Client: The only histidine in my target, a DUF7683 domain-containing protein, lies on a strand against aromatic side chains of an antibody Fv.

The target sequence is: MKIIRVLEVWEKGMEGGFVGTLPLSNELPLDFLYSLFAAEQDKPDPEMKLSYLLDEARLEALQPFVEQAVDFSQFDYILSAHGVPDYE

The starting Fv is: VH: QVQLQESGPGLVKPSQTLSLTCSFSGFSLDTGDVAVGWIRQPSGKGLEWLAHISWADGAYYNPSLKSRLTISKDTSKNQVSLKITSVTAADTAVYFCAREDLEERSFDSWGQGTLVTVSS VL: DIQMTQSTSSLSASVGDRVTITCRASQSINNYLNWYQQKPGKAVKLLIYWASYLESGVPSRFSGSGSGTDYTLTISSLQQEDFATYFCQQGFTIRATFGQGTKLEIK

Modelled complex:
Amino acid sequence: MKIIRVLEVWEKGMEGGFVGTLPLSNELPLDFLYSLFAAEQDKPDPEMKLSYLLDEARLEALQPFVEQAVDFSQFDYILSAHGVPDYE
Amino acid sequence: QVQLQESGPGLVKPSQTLSLTCSFSGFSLDTGDVAVGWIRQPSGKGLEWLAHISWADGAYYNPSLKSRLTISKDTSKNQVSLKITSVTAADTAVYFCAREDLEERSFDSWGQGTLVTVSS
Amino acid sequence: DIQMTQSTSSLSASVGDRVTITCRASQSINNYLNWYQQKPGKAVKLLIYWASYLESGVPSRFSGSGSGTDYTLTISSLQQEDFATYFCQQGFTIRATFGQGTKLEIK
């Protein structure tokens, strides 16, 4: 099982519409990602399969792994994980 | 085996708050593998996703109902609740809860549904 | 949000027929496309996930295909118990959306 990570981009307020996705680099380490959400790990998500609404600090921490510039003032961002079969 | 069951009031008057409970067994909301969602179906119409909640904080809602929805959980009771405020006749539907497999991103187990009618 | 369109709302067929139901997404959903079966008085049943993977316990006459925005569900030899309504659903975003359904009726 391969996990592909994206940022879902939504117009601010979550009442707004879906804008699109931004791919996250394959080089994003799982342990870095897990540590970024340590406060939410009272009940563990060790593979980071859940979706997470990002605050500004976490979005900034993920910017190095996104080619596109992010803009927290204009959009909300959700970290998402998609499980796909191993591709050969 | 996974089971989910919805319970609700059957009949609600316009402008009131509709409250629904999903009771489930065979899984719990204390891992990263699953979530619970609510989906509704007006008579003779299609399925409309309403809300999603997992063990993590933060709930996600259908924007077409705007801020009228609130989803909550009681993990110790294996229950998830949905509230819809200010109901109208457009909220008359069968309401389902379902388990979402978070790797597949699919609803792999559904309750039987409970009918809610909004009528004066 | 991503809109899911099933262009055919009702389809008539006979037992033994090959049936194809189509679903189109308003944008690419990277094979995060699921198919469900609904019969009156029964719980909704997942048939296919990730466009083409058969859920455990689903008969092999059901298959899924497609990519990008265009997806299909095929029943290779229709059985009496297959008369139902079929829905597609995208699992690409956190806010799931469903197609409006295709009702499969006896001819």
């Amino acid at each position: 099982m391969k996990i592909i990570r994206v940022l879902e981009v939504w117009e601010k307020g979550m009442e707004g519409g879906f804008v699109g996705t931004l791919p996250l680099s394959n080089e994003l380490p799982l342990d870095f990602l897990y540590s970024l959400f340590a406060a939410e790990q009272d009940k563990p998500d060790p593979e980071m399969k859940l979706s997470y609404l990002l605050d500004e600090a976490r979005l900034e921490a993920l910017q190095p792994f996104v080619e596109q510039a992010v803009d927290f003032s204009q959009f909300d961002y959700i970290l998402s994980a998609h499980g796909v079969p191993d591709y050969e | 085996q996974v089971q989910l069951q919805e319970s609700g009031p059957g009949l609600v008057k316009p402008s009131q708050t509709l409250s629904l409970t999903c009771s489930f067994s065979g899984f719990s909301l204390d891992t990263g593998d699953v979530a619970v969602g609510w989906i509704r179906q007006p008579s003779g119409k299609g399925l409309e996703w309403l809300a999603h909640i997992s063990w993590a904080d933060g709930a996600y809602y259908n924007p077409s109902l705007k801020s009228r929805l609130t989803i909550s959980k009681d993990t110790s009771k294996n229950q998830v609740s949905l509230k819809i405020t200010s109901v109208t006749a457009a909220d008359t539907a069968v309401y389902f809860c379902a388990r979402e497999d978070l790797e597949e991103r699919s609803f792999d187990s559904w309750g039987q549904g409970t009918l809610v009618t909004v009528s004066s | 949000d991503i809109q899911m369109t099933q262009s055919t709302s009702s389809l008539s067929a006979s037992v033994g027929d090959r049936v194809t139901i189509t679903c189109r997404a308003s944008q690419s959903i990277n094979n995060y496309l699921n198919w469900y079966q609904q019969k009156p008085g029964k719980a909704v049943k997942l048939l296919i996930y990730w466009a083409s993977y058969l859920e455990s316990g689903v008969p092999s006459r059901f298959s899924g295909s497609g990519s990008g925005t265009d997806y299909t569900l095929t029943i290779s030899s229709l059985q009496q118990e297959d008369f139902a309504t079929y829905f597609c659903q995208q699992g690409f975003t956190i806010r799931a959306t469903f197609g409006q359904g295709t009702k499969l009726e006896i001819k």

Consultant: None of these antibodies has been made or assayed, so every structure and binding effect is a prediction. Numbering runs sequentially along each chain. I label antibody residues heavy-chain or light-chain, and unlabelled ones are the target's. Each mutant is built on and compared with the baseline, the best design so far.

Client: Take heavy-chain p.Tyr60Ala + light-chain p.Phe92Tyr. The CDR-H2 tyrosine touches Ile78 and hydrogen-bonds to the Ser51 and Leu53 backbone. The CDR-L3 phenylalanine meets Thr21 and His82.

Consultant: This mutant scores below the baseline and has no reliable modelled placement. Shrinking a ring to a methyl could leave a gap, but the pair cannot show which substitution is responsible.

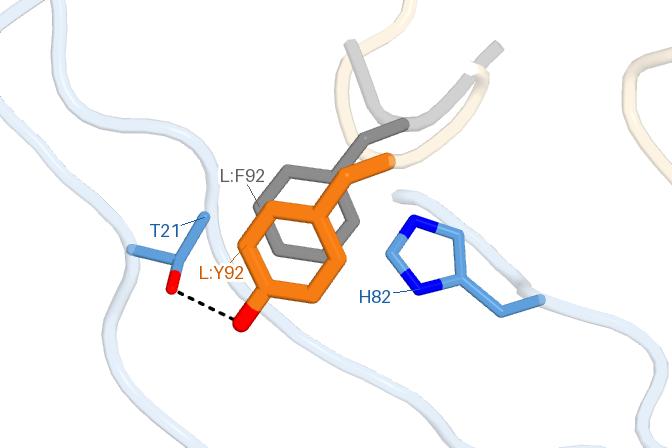
Light-chain p.Phe92Tyr is shown with the old side chain gray, the new one orange, and target Thr21 and His82 blue. These views use one predicted model apiece and draw its polar contacts as dashes; some don't hold up in repeat predictions, and the text doesn't count them.

Client: What about heavy-chain p.Glu103Trp? This CDR-H3 glutamate forms a salt bridge with Lys49 but lies near the like-charged Glu47.

Consultant: Predicted binding is about the same, so the baseline stays. The tryptophan contacts Ile3, Lys49 and Ala81 through Gly83, and its backbone bonds to that of Gly83. Neighbouring contacts rearrange too, and the gains may simply offset losses such as the Lys49 salt bridge.

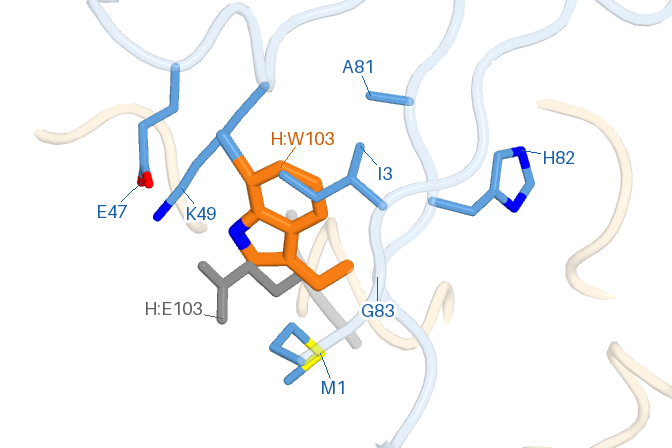
Heavy-chain p.Glu103Trp appears with target Ile3, Glu47, Lys49 and Gly83.

Client: And light-chain p.Phe92Ser + p.Arg95Leu in CDR-L3? The phenylalanine covers Thr21 and His82, while the arginine lies against Trp10.

Consultant: The pair is predicted to impair binding. No dependable complex emerges, so lost packing is only a guess, and neither substitution can be singled out.

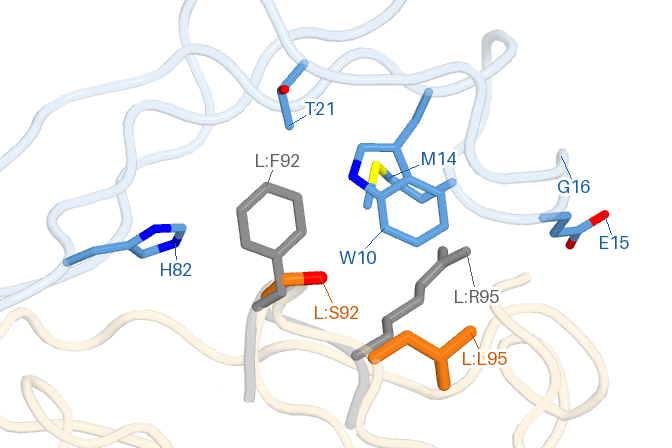
Light-chain p.Phe92Ser + p.Arg95Leu is overlaid on the baseline pose near target Trp10, Thr21 and His82.

Client: How does light-chain p.Ile94Asn fare? That CDR-L3 isoleucine touches Glu8 and Ser51, and its backbone hydrogen-bonds to Glu8.

Consultant: It scores below the baseline, with its docking uncertain. Asparagine keeps the same backbone groups, so the cost probably involves the side chain's fit.

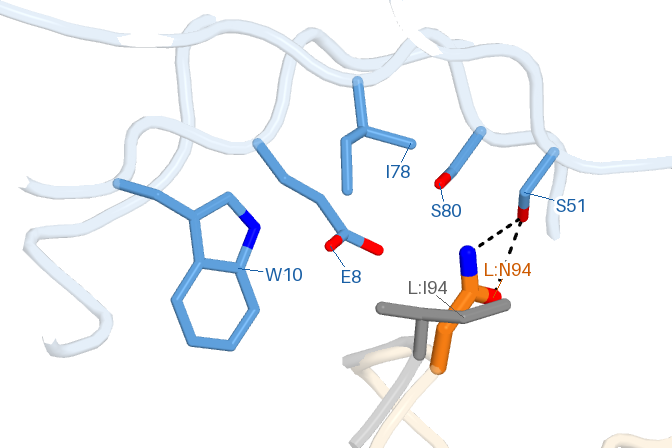
Light-chain p.Ile94Asn is drawn with target Glu8, Trp10 and Ser51.

Client: Consider heavy-chain p.Asp30Trp + p.Trp55Phe. The CDR-H1 aspartate touches Lys43, and the CDR-H2 tryptophan spans loop residues Lys43, Pro44, Asp45 and Leu50.

Consultant: Together they are predicted to impair binding. Without a trustworthy placement, there are no contacts to explain why.

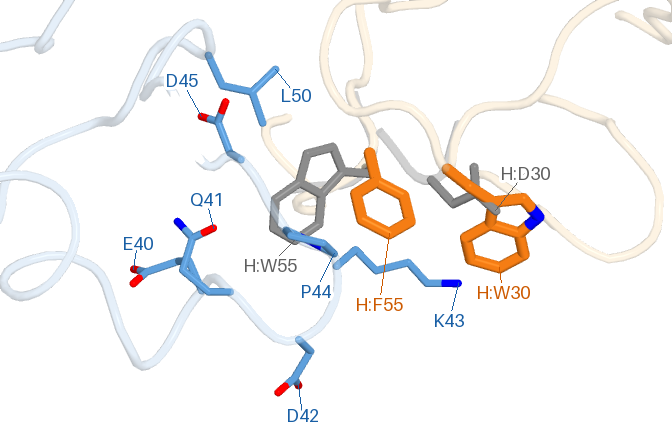
Heavy-chain p.Asp30Trp + p.Trp55Phe is laid onto the baseline pose beside target Lys43, Pro44, Asp45 and Leu50.

Client: What does light-chain p.Ile94Leu do, replacing the isoleucine against Glu8 and Ser51?

Consultant: It scores below the baseline, and its position on the target is unresolved. Leucine is similarly hydrophobic but branches farther from the backbone. With asparagine also disfavored, I infer that isoleucine's shape matters.

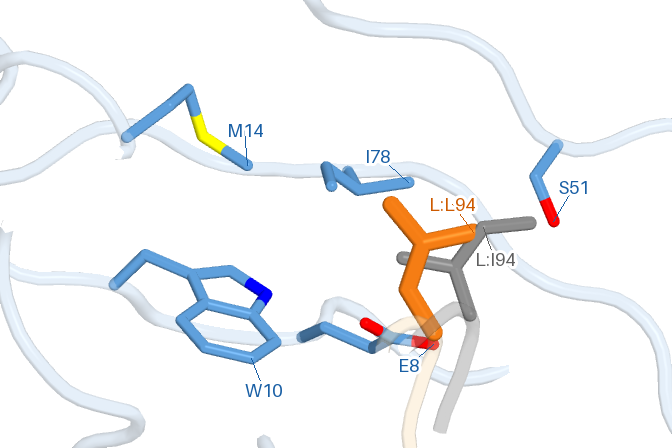
Light-chain p.Ile94Leu is superimposed on the baseline pose near target Glu8, Trp10 and Ser51.

Client: And heavy-chain p.Glu103Tyr, at the glutamate paired with Lys49?

Consultant: Tyrosine is predicted to impair binding and yields no convincing complex. It may surrender the salt bridge without the compensation that tryptophan finds.

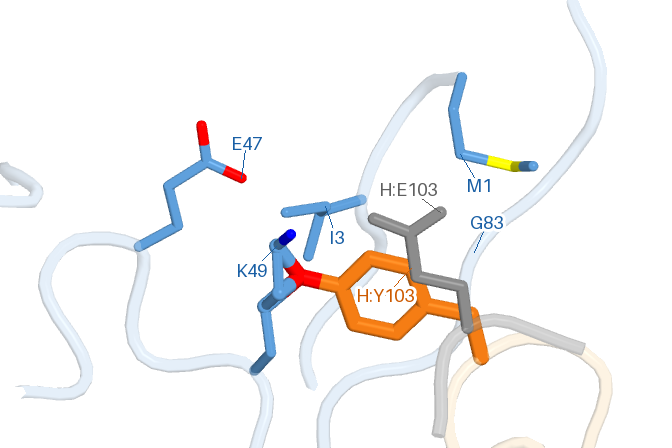
Heavy-chain p.Glu103Tyr appears with target Ile3, Glu47, Lys49 and Gly83.

Client: Heavy-chain p.Tyr60Met replaces the ring on Ile78 and the hydroxyl bonded to the Ser51 and Leu53 backbone. What happens?

Consultant: It scores about level with the baseline and is not kept. Methionine only grazes Ile78, which suggests that the tyrosine's hydrogen bonds bring little net benefit, perhaps because water can satisfy the same groups.

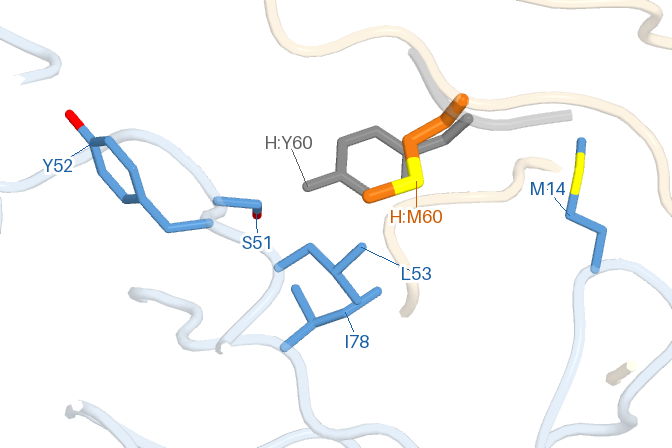
Heavy-chain p.Tyr60Met is shown beside target Ser51, Leu53 and Ile78.

Client: What about heavy-chain p.Tyr60Trp, at that same tyrosine by Ser51, Leu53 and Ile78?

Consultant: This mutant scores far above the baseline and replaces it. Tryptophan loses the hydrogen bonds but rests against Ser51, Tyr52, Leu53 and Ile78. Its broad ring probably covers this largely hydrophobic patch more fully. Elsewhere, heavy-chain Asp57 gains a salt bridge with Lys43, although heavy-chain Lys73 brings a like charge close to that lysine.

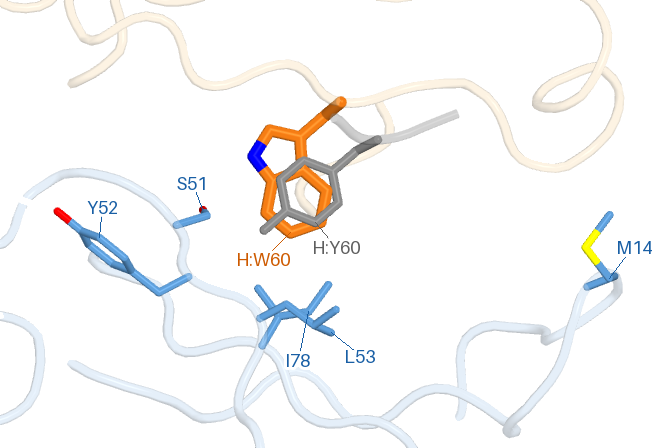
Heavy-chain p.Tyr60Trp is drawn with target Ser51, Tyr52, Leu53 and Ile78.

Client: Take heavy-chain p.Leu102Ile + light-chain p.Phe92Lys. The CDR-H3 leucine now just brushes Leu50, and the phenylalanine sits on Thr21 and His82.

Consultant: The pair is predicted to impair binding severely, and no clear arrangement emerges. A poorly accommodated charge or altered CDR-H3 geometry could contribute, but the effects cannot be separated.

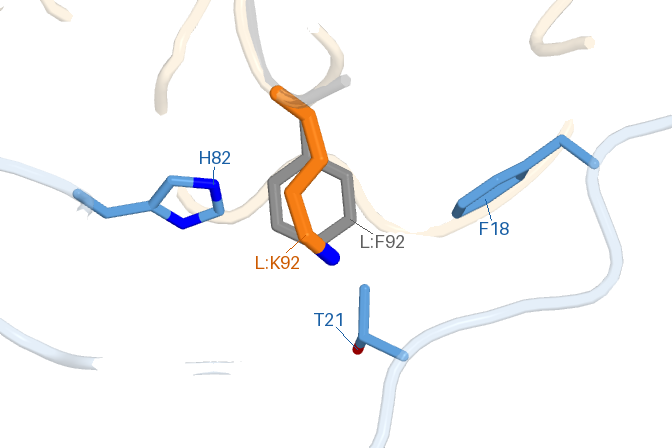
Light-chain p.Phe92Lys is overlaid on the baseline pose with target Phe18, Thr21 and His82.

Client: How about heavy-chain p.Trp55Val + p.Glu104Ile? The tryptophan currently touches Asp45 and Leu50, while the CDR-H3 glutamate has no consistent target partner.

Consultant: The pair scores above the baseline, and both substitutions carry forward. The valine only skims Lys43 and Leu50, and the isoleucine meets Met1. Heavy-chain Glu103 gains a backbone-to-backbone hydrogen bond with Gly83, and heavy-chain Arg105 trades its bond to Ala81 for one to Ser51. A hydrophobic partner for Met1 plausibly helps, though neither substitution earns the credit alone.

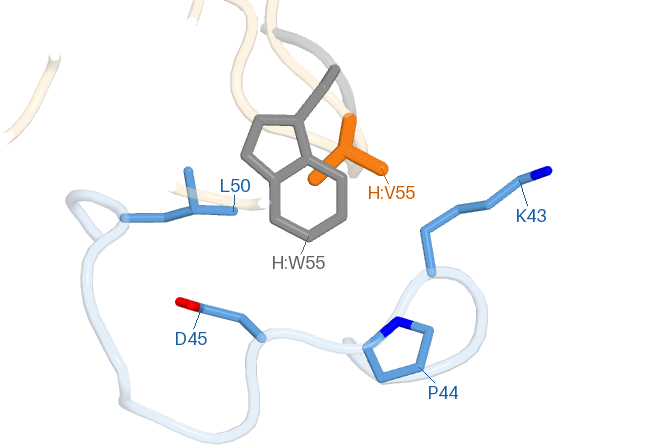
Heavy-chain p.Trp55Val appears beside target Lys43, Pro44, Asp45 and Leu50.

Client: And light-chain p.Tyr32Trp? This CDR-L1 tyrosine lies against His82 and Gly83 and hydrogen-bonds to the Gly83 backbone.

Consultant: It scores far below the baseline. Tryptophan keeps that packing and reaches Val84, but the hydrogen bond disappears. This spot seems to need tyrosine's hydroxyl or smaller ring more than added surface.

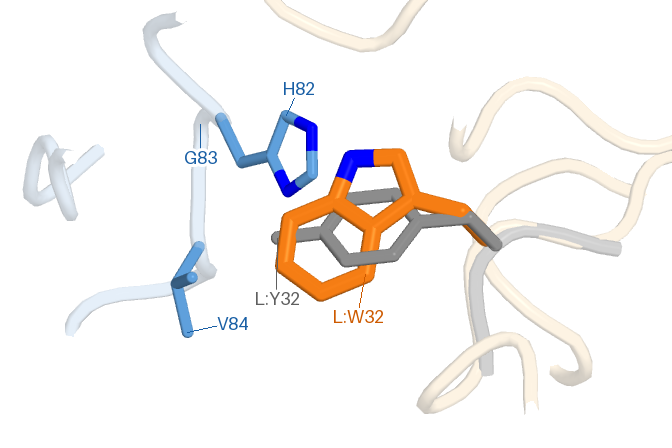
Light-chain p.Tyr32Trp is shown with target His82, Gly83 and Val84.

Client: What follows from heavy-chain p.Ser54Asn, where the CDR-H2 serine hardly reaches Leu50?

Consultant: It is predicted to improve binding and joins the baseline. Asparagine settles against Leu50, and light-chain Ile94 picks up packing on Ser51. The slightly longer side chain probably closes a small gap.

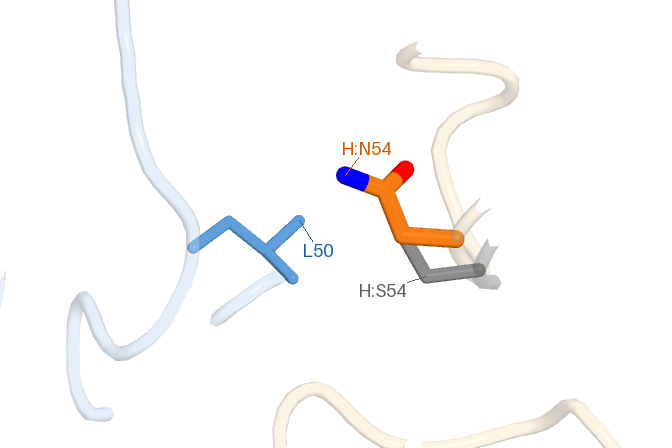
Heavy-chain p.Ser54Asn is drawn next to target Leu50.

Client: Consider heavy-chain p.Gly32Ala. The CDR-H1 glycine makes only glancing contact with Asp45, Lys49 and Leu50.

Consultant: Predicted binding hardly moves, so glycine stays. Alanine rests on Asp45 and Leu50, but heavy-chain Glu103 loses its packing against Lys49, which may cancel the gain.

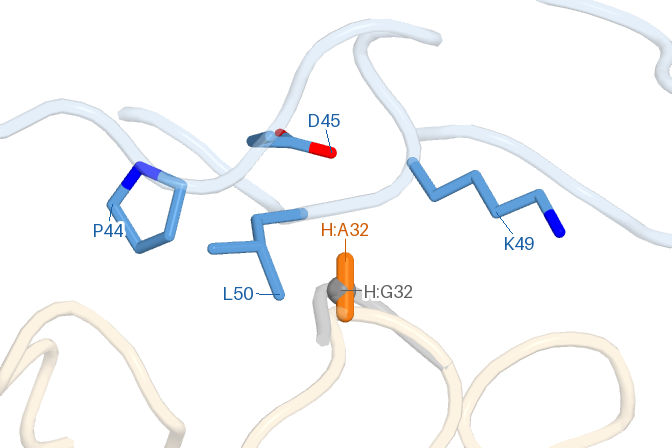
Heavy-chain p.Gly32Ala appears with target Pro44, Asp45, Lys49 and Leu50.

Client: What about light-chain p.Phe92Gln? The phenylalanine now contacts Phe18, Thr21 and His82, with its backbone hydrogen-bonded to His82.

Consultant: It scores roughly even with the baseline and is not adopted. Glutamine keeps the backbone bond and loses the packing. The ring therefore looks dispensable, and its loss alone is a doubtful explanation for the earlier serine and lysine pairs.

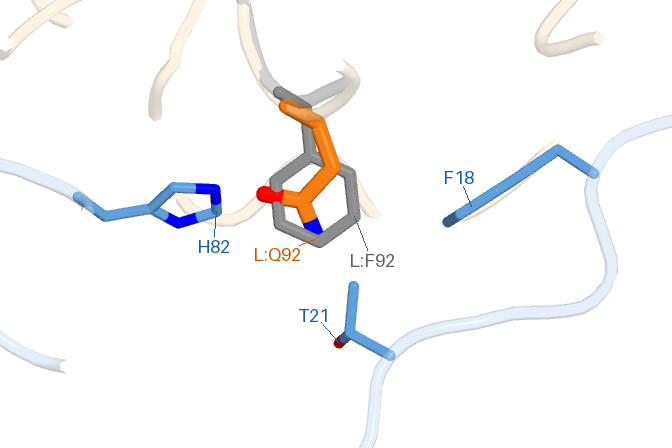
Light-chain p.Phe92Gln is shown beside target Phe18, Thr21 and His82.

Client: And light-chain p.Trp50Leu, at the CDR-L2 tryptophan lying on Val84 and Pro85?

Consultant: No clear change in binding is predicted, and tryptophan remains. Leucine retains the Pro85 contact, while heavy-chain Ile104 loses Met1. A smaller hydrophobic side chain apparently suffices against this loop.

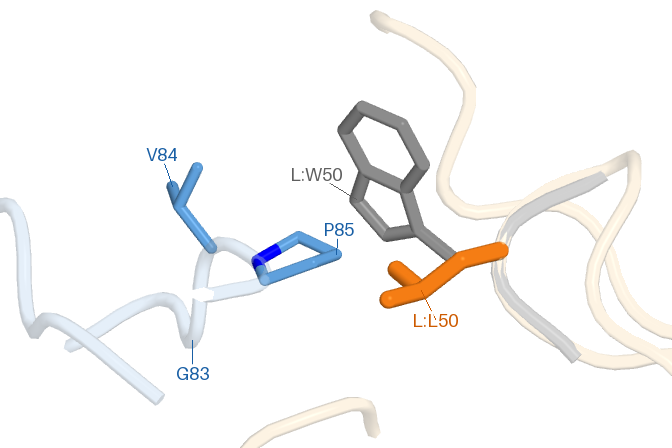
Light-chain p.Trp50Leu is drawn with target Gly83, Val84 and Pro85.

Client: Take heavy-chain p.Arg105Asn + light-chain p.Ile94Asn. The CDR-H3 arginine now forms a salt bridge with Glu8 and hydrogen-bonds to Ser51 and Ser80. The isoleucine touches Glu8 and Ser51.

Consultant: This mutant scores far below the baseline. Heavy-chain Asn105 finds no lasting contact. Light-chain Asn94 keeps its backbone bond to Glu8 and hydrogen-bonds to Ser51, but loses the packing. New heavy-chain contacts with Met14 and Glu15 do not compensate. Losing the arginine's polar network probably hurts, but the light-chain substitution is already unfavorable alone, so the arginine's share is uncertain.

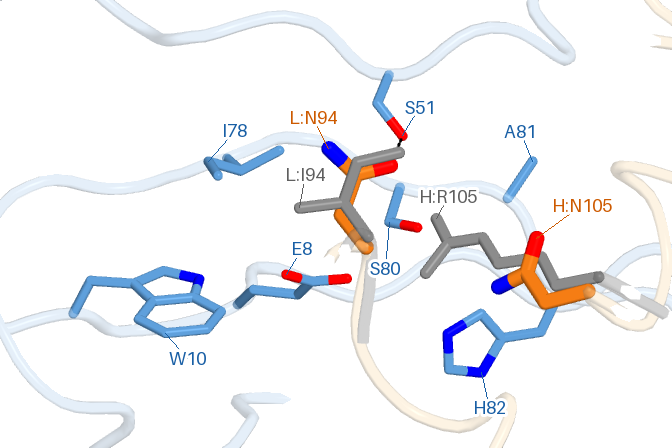
Heavy-chain p.Arg105Asn + light-chain p.Ile94Asn appears with target Glu8, Trp10, Ser51 and Ser80.

Client: Which design ranks highest overall?

Consultant: The one carrying heavy-chain p.Ser54Asn + p.Trp55Val + p.Tyr60Trp + p.Glu104Ile, with the light chain unchanged. It scores far above the starting Fv, and its interface is modelled with confidence.

Its sequence is: VH: QVQLQESGPGLVKPSQTLSLTCSFSGFSLDTGDVAVGWIRQPSGKGLEWLAHINVADGAWYNPSLKSRLTISKDTSKNQVSLKITSVTAADTAVYFCAREDLEIRSFDSWGQGTLVTVSS VL: DIQMTQSTSSLSASVGDRVTITCRASQSINNYLNWYQQKPGKAVKLLIYWASYLESGVPSRFSGSGSGTDYTLTISSLQQEDFATYFCQQGFTIRATFGQGTKLEIK

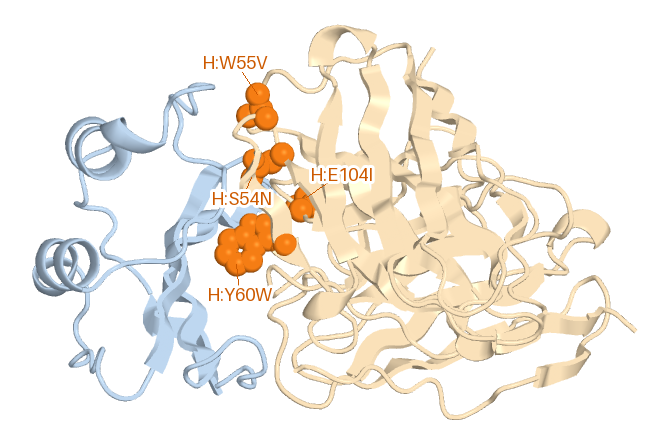
The whole complex shows the target in pale blue and the antibody in pale orange, with side chains that differ from the start as orange spheres.

Client: So what does this target want from a binder?

Consultant: The predictions most clearly favor a broad aromatic face over Ser51, Leu53 and Ile78, supplied by heavy-chain Trp60. They also favor heavy-chain Asn54 reaching Leu50 and, as a pair, a compact heavy-chain Val55 by Lys43 with a hydrophobic heavy-chain Ile104 on Met1 and Pro85.

Elsewhere they favor keeping a precise fit: light-chain Tyr32 against His82 and bonded to the Gly83 backbone, and the beta-branched light-chain Ile94 against Glu8 and Ser51. The positive heavy-chain Arg105 opposite Glu8 is probably worth keeping too. Heavy-chain Glu103 complements Lys49, although tryptophan does about as well there. Light-chain positions 50 and 92 allow some freedom, accepting leucine and glutamine respectively.

They argue against tryptophan at light-chain 32, leucine or asparagine at light-chain 94, and tyrosine at heavy-chain 103. Judge each position by its surroundings, since the same tyrosine-to-tryptophan substitution is predicted to improve binding greatly over the Leu53 patch and to impair it greatly beside His82.